# Nanobody variants against ribosomal protein bS6

The target was small ribosomal subunit protein bS6 from a Deltaproteobacteria bacterium.

Target sequence: MRDYESMVLISPDLNPEEAKGVIEDLKRMITSAGGEVVRVEEWGLRDLAYPIKKKTKAYYFLLYFRAKAGFTAEYERNLELREDVLRYLTLRLEDGIPPAKGEEKACSTSTG

Starting nanobody, numbered sequentially along the chain: QVQLVEYGGGSVQAGGYLRLSCVASGSTSGIYIMGWYRQAPGKERELVASITYSGSAKYADSVKGRFTISRDNAKNTVYLQMNSLKPEDTAVYYCAADDFSASGVQYWGQGTQVTVSS

Co-folded model of the target and the binder:
Amino acid sequence: MRDYESMVLISPDLNPEEAKGVIEDLKRMITSAGGEVVRVEEWGLRDLAYPIKKKTKAYYFLLYFRAKAGFTAEYERNLELREDVLRYLTLRLEDGIPPAKGEEKACSTSTG
Amino acid sequence: QVQLVEYGGGSVQAGGYLRLSCVASGSTSGIYIMGWYRQAPGKERELVASITYSGSAKYADSVKGRFTISRDNAKNTVYLQMNSLKPEDTAVYYCAADDFSASGVQYWGQGTQVTVSS
Repeated sequence: MRDYESMVLISPDLNPEEAKGVIEDLKRMITSAGGEVVRVEEWGLRDLAYPIKKKTKAYYFLLYFRAKAGFTAEYERNLELREDVLRYLTLRLEDGIPPAKGEEKACSTSTG
Repeated sequence: QVQLVEYGGGSVQAGGYLRLSCVASGSTSGIYIMGWYRQAPGKERELVASITYSGSAKYADSVKGRFTISRDNAKNTVYLQMNSLKPEDTAVYYCAADDFSASGVQYWGQGTQVTVSS
């Protein structure tokens, strides 16, 4: 099991409930493969500095999850095929998944 | 819109150290990656270090082991600790912010001069 973060930008053409539905599909894909979704941070609908596929806004979701090595290739292939996903990036976290906001004050994370 | 302001540049002897900071203001909640680039006279601007919102950092090979990037998300601030400075590190250092809307940097600071004398 390895730790990952995934930033996913979702089309503003979806309403908020539909956008969350896309994320729920991704969570099911992770858990069906024997992974664990640790946290999802919803940053909301935000203006883009640069348009993506002529869209000037996107829903930002930052997922933290655990999965077997090799899962991320299938995960990103699935994201690539979705028309409602504007952009994505998945990174392996070698120093673990950071604590949720509000839990950070006790531990020093000098990574960086 | 996002504004970036760098602090901490200056002149130092080889082997010395400096710490840069950059404060982001404005519509900062969409910033995913922050970082530092540098540009020496007659050269292209190059990545020095970058750090994601989660704290995942990358470094140029030329600075690994000498420079450390860090980030305080609550203050919208990114830092660059520069140790064991060399004359080759002399450049204008630019703060950068990336909201993940495109490849590369969407927001730049005005830059701060770092000069390392032998």

All structures and binding effects described here came from computation, not measurement.

## CDR3 and the contacts near target Trp43

With arginine in place of Tyr53 and proline in place of Ala102, the complex was predicted to be far less stable than the starting one. Arg53 still lay against target Trp43 and formed a salt bridge with target Glu41, but Pro102 lost alanine's contact with target Tyr50. The binder shifted, giving up hydrogen bonds to target Arg46 and Tyr60. Neither change could be blamed individually.

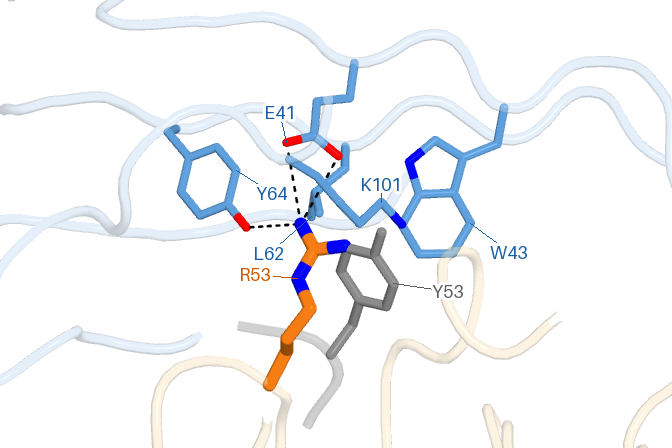
Arginine (orange) in place of Tyr53 (gray), with target residues in blue, including Glu41 and Trp43. These views use one predicted model apiece and draw its polar contacts as dashes; only those that persist from model to model count as bonds in the text.

The variant with glutamate in place of Phe100 and histidine in place of Ser103 was expected to bind far worse. Phe100 had rested on target Met7, Leu9, Arg87, Tyr88 and Leu89, whereas Ser103 only grazed target Arg87. The variant could not be placed reliably on the target. A charge on this largely hydrophobic patch was a plausible cause, although histidine may have contributed.

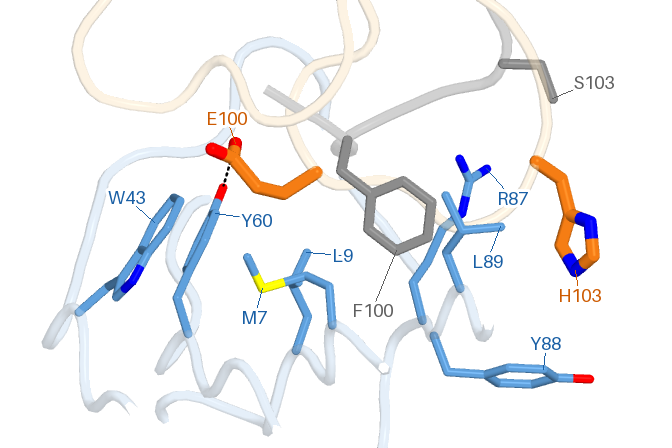
Glutamate in place of Phe100 and histidine in place of Ser103, with target Met7, Leu9, Arg87 and Leu89.

Leucine in place of Asp99 yielded a much looser binder in the model. Aspartate had hydrogen-bonded to the backbone of target Ala49 and, through its own backbone, to target Tyr60. Leucine, whose side chain cannot hydrogen-bond, kept no stable contact. The binder moved and its Phe100 left target Tyr88 and Leu89, suggesting that Asp99 anchored CDR3.

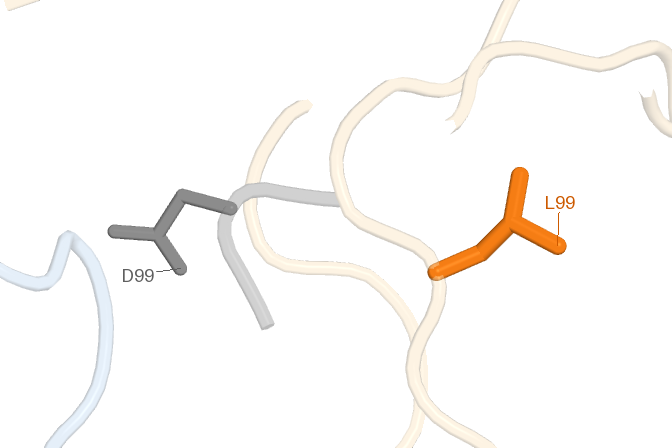
Leucine in place of Asp99, with the old binder laid onto the new pose and no target residue near enough to draw.

Glycine in place of Ser29, threonine in place of Tyr53, isoleucine in place of Gly55 and arginine in place of Gln106 together seemed to diminish predicted affinity sharply. Local contacts changed little: Gly29 bonded to target Arg46 through its backbone, Thr53 still met target Trp43, Arg106 still met target Ala49, and position 55 remained unengaged. However, the binder shifted, and its Asp99 and Ser101 lost their side-chain hydrogen bonds to the target backbone.

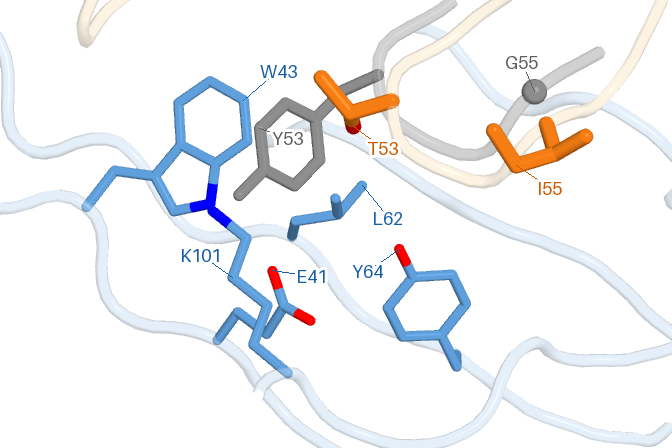
Threonine in place of Tyr53 and isoleucine in place of Gly55, with target Glu41, Trp43 and Tyr64.

## CDR1, CDR2 and the target's strands

The prediction was that tryptophan in place of Ser54 greatly weakened binding. The small CDR2 serine had hydrogen-bonded to target Glu5 while fitting against target Tyr64 and Pro98. With tryptophan, no dependable binding arrangement emerged, probably because the indole ring was too bulky for that space.

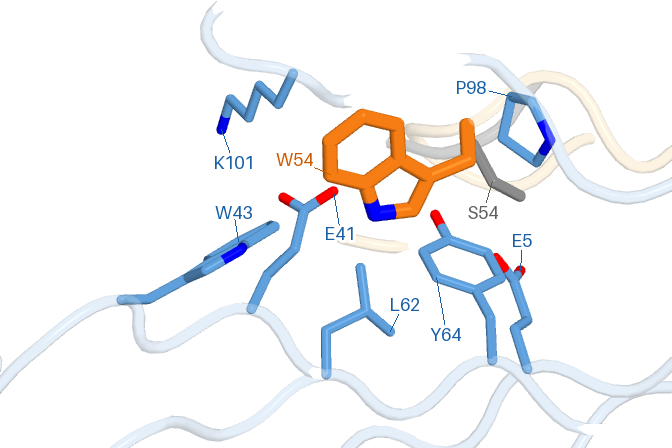
Tryptophan in place of Ser54, with target Glu5, Tyr64 and Pro98.

When the binder carried methionine in place of Gly30 and asparagine in place of Ser56, its computed affinity rose. Both original residues had only skimmed the target. Met30 laid its flexible, nonpolar side chain against target Trp43 and made a backbone hydrogen bond to target Arg46, as Ser29 lost its own bond there. Asn56 reached the backbone of target Arg92 and contacted target Leu93, while binder Thr52 gained a hydrogen bond to target Glu5. Either change could have helped, and the pair became the best design so far.

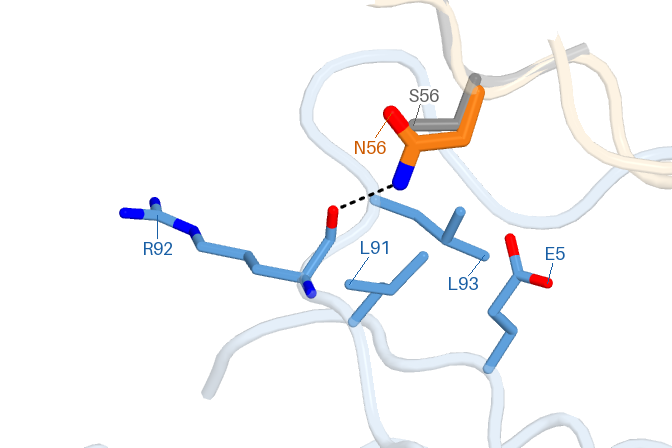
Asparagine in place of Ser56, with target Leu91, Arg92 and Leu93.

With valine in place of Ile31, phenylalanine in place of Tyr32, tryptophan in place of Thr52 and threonine in place of Ser103, the modelled complex was much less stable than the best design so far. Positions 31 and 103 stayed marginal. Phe32 still touched target Met7 and Trp43, and Trp52 reached target Leu89 and Leu91, but both lacked the hydroxyls that had bonded to target Glu5. Binder Asn56 also lost its contacts. The added hydrophobic contact apparently did not offset these losses.

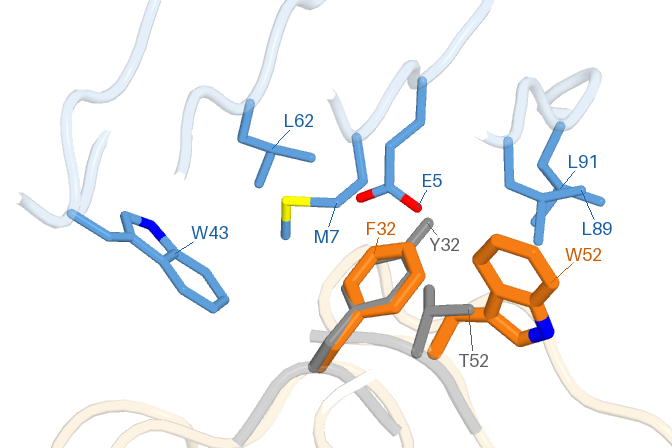
Phenylalanine in place of Tyr32 and tryptophan in place of Thr52, with target Glu5, Met7, Leu89 and Leu91.

The variant with arginine in place of both Met30 and Tyr53 was predicted to bind far worse. Both original side chains had lain against target Trp43, and no reliable pose was found without them. Two positive charges on this aromatic surface, one near target Arg46, may have been unfavorable.

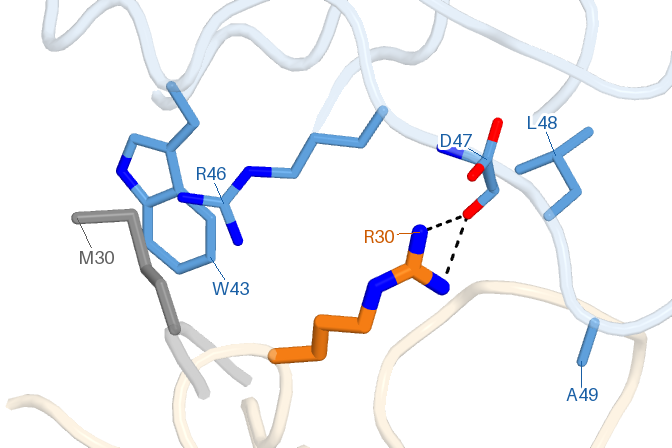
Arginine in place of Met30, with target Trp43 and Arg46.

## CDR3 between the target's loop and hydrophobic patch

Valine in place of Tyr53 with tyrosine in place of Ser101 yielded a looser predicted binder. Val53 stayed on target Trp43. Ser101 had nestled against target Leu48 and Tyr50, bonding to the latter's backbone, whereas the larger Tyr101 lay on target Leu89. Binder Asp99 and Phe100 also lost hydrogen bonds, suggesting that CDR3 had been unseated.

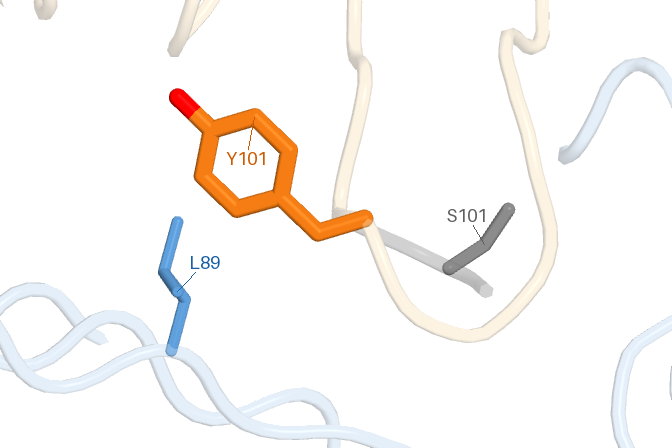
Tyrosine in place of Ser101 beside target Leu89, with the old binder laid onto the new pose.

Proline in place of Ala102, now on its own, seemed to reduce modelled affinity greatly. It kept the contact with target Tyr50 and added target Ile52. However, binder Ser101 no longer rested on target Leu48 and Tyr50, and Asp99 lost its bond to target Ala49. Proline restricts the backbone and lacks an amide hydrogen, so it probably distorted the loop.

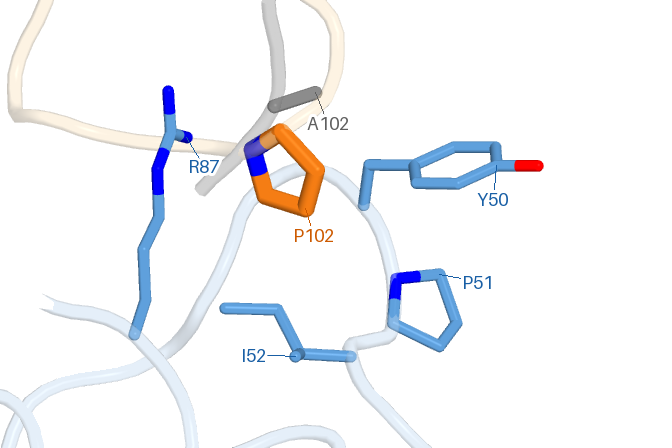
Proline in place of Ala102, with target Tyr50, Ile52 and Arg87.

The model indicated that leucine in place of Phe100 strengthened binding, and this change was carried forward. Leucine retained target Met7, Leu9 and Leu89 and the backbone bond to target Arg87, although it covered less of the patch. Binder Tyr32 gained contact with target Leu62, and Thr52 and Asn56 added contacts with target Glu5. The smaller hydrophobic side chain may have let the other loops settle closer.

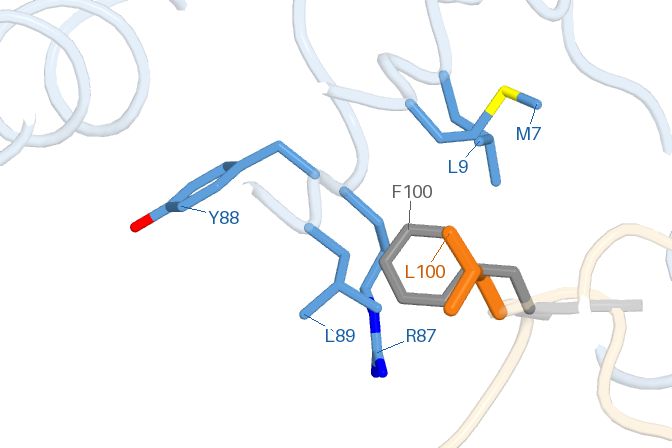
Leucine in place of Phe100, with target Met7, Leu9 and Leu89.

## CDR2 and CDR3 at the edges of the site

When the binder carried threonine in place of Ile31, glycine in place of Ser54, phenylalanine in place of Leu100 and proline in place of Val105, its predicted affinity rose, making this the best design so far. Phe100 again lay against target Arg87 and Tyr88. Gly54 gave up serine's bond to target Glu5, and neither Thr31 nor Pro105 held a contact. CDR1 rearranged: Met30 left target Trp43 and Arg46, Thr28 met target Trp43, and Ser29 met target Arg46 and Tyr60. The gain could not be assigned to any one change, particularly as leucine had just outperformed phenylalanine.

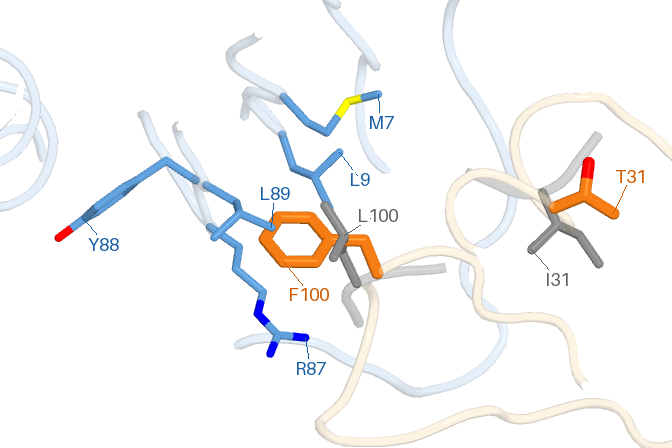
Phenylalanine in place of Leu100 and threonine in place of Ile31, with target Met7, Leu9, Arg87 and Tyr88.

With leucine in place of Ile51, serine in place of Asn56, threonine in place of Ser101 and arginine in place of Ser103, the computed complex was far less stable. Leu51 and Arg103 made no lasting contact, and Ser56 lost the bond to target Arg92. Thr101 bonded to target Arg87 through its backbone but lost both contact and hydrogen bond with target Tyr50. Its branched side chain may have fitted the target loop poorly.

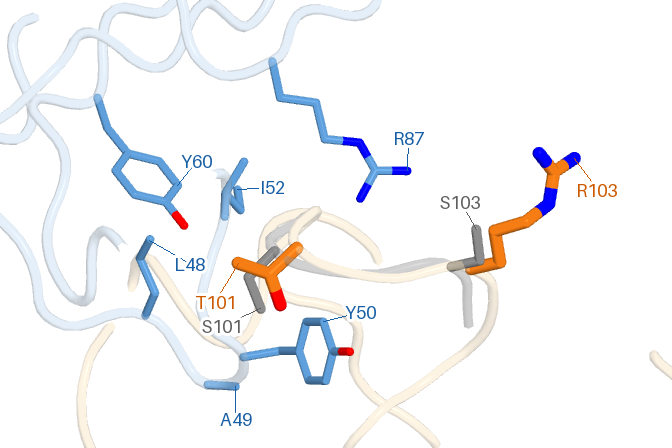
Threonine in place of Ser101 and arginine in place of Ser103, with target Leu48, Tyr50, Ile52 and Arg87.

The variant with methionine in place of Ile51 was expected to bind about as well as the best design so far and was not kept. Neither side chain steadily engaged the target, which probably explained the tolerance.

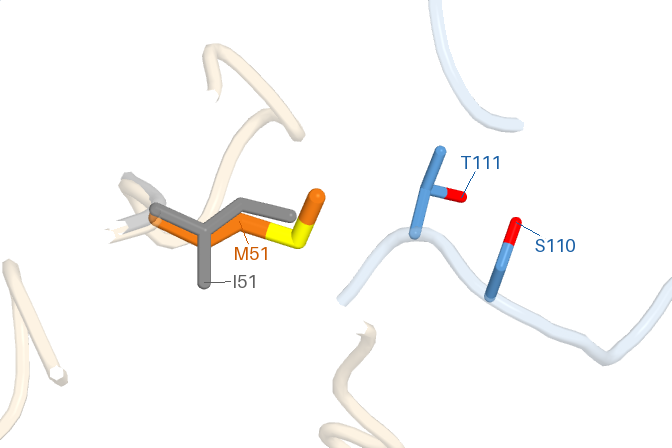
Methionine in place of Ile51, with target Ser110 and Thr111.

Serine in place of Asn56, alone, yielded a predicted binder roughly equivalent to the best design so far, which retained asparagine. The shorter serine still touched target Leu91 but lost the backbone of target Arg92. That hydrogen bond therefore appeared dispensable, and the earlier four-change loss more likely arose at position 51, 101 or 103.

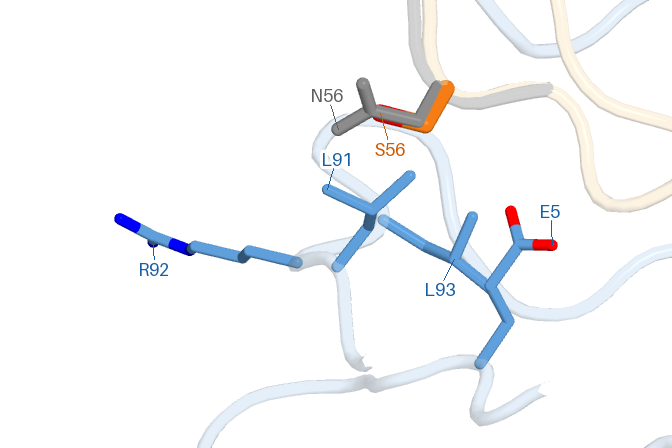
Serine in place of Asn56, with target Leu91 and Arg92.

Glutamate in place of Ser101 with asparagine in place of Ser103 seemed to diminish computed affinity. Glu101 bonded to the backbones of target Ala49 and Tyr50 but no longer lay against target Tyr50 or Ile52, while Asn103 met target Tyr50. In CDR1, Met30 regained its contacts as Thr28 and Ser29 lost theirs. These exchanges did not clearly explain the decline.

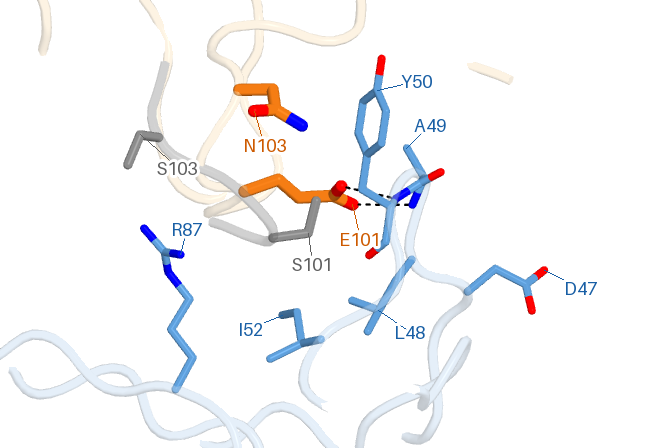
Glutamate in place of Ser101 and asparagine in place of Ser103, with target Ala49, Tyr50 and Ile52.

## The interface as a whole

The best design overall carried Met30, Thr31, Gly54, Asn56 and Pro105, with Phe100 restored. Its interface was modelled with confidence, and it was predicted to bind far better than the starting nanobody.

Final sequence: QVQLVEYGGGSVQAGGYLRLSCVASGSTSMTYIMGWYRQAPGKERELVASITYGGNAKYADSVKGRFTISRDNAKNTVYLQMNSLKPEDTAVYYCAADDFSASGPQYWGQGTQVTVSS

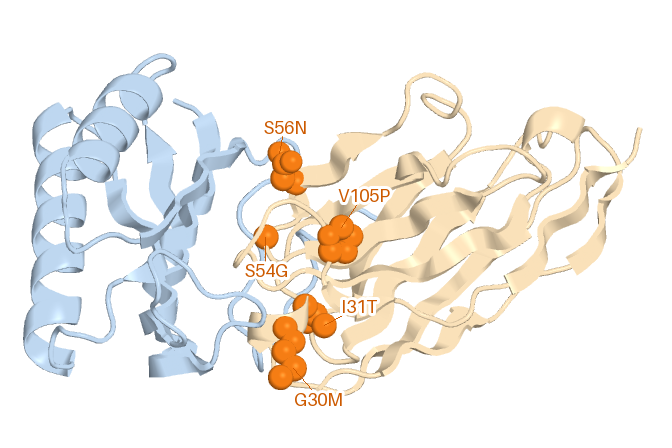
The final complex, with the target pale blue, the binder pale orange and side chains differing from the start as orange spheres.

The predictions favored an interface anchored by CDR3. Binder position 100 called for a hydrophobic side chain, phenylalanine or leucine, on target Met7, Leu9 and Leu89. Asp99 and the small, polar Ser101 supplied hydrogen bonds to the backbone of target Ala49 and Tyr50, with Ala102 beside them. Across the strands, the favored designs kept the hydroxyls of Tyr32 and Thr52 at target Glu5, Tyr53 on target Trp43, and serine or glycine at position 54. Positions 51 and 56 tolerated conservative changes.

The clearest changes to avoid were leucine at 99, tryptophan at 54 and proline at 102, each predicted to be very costly alone. Variants with a charge at 100, or with replacements for Tyr53 or Ser101, were also disfavored, although each carried other changes. New contacts generally did not compensate in the models when CDR3 lost its hold on the target loop.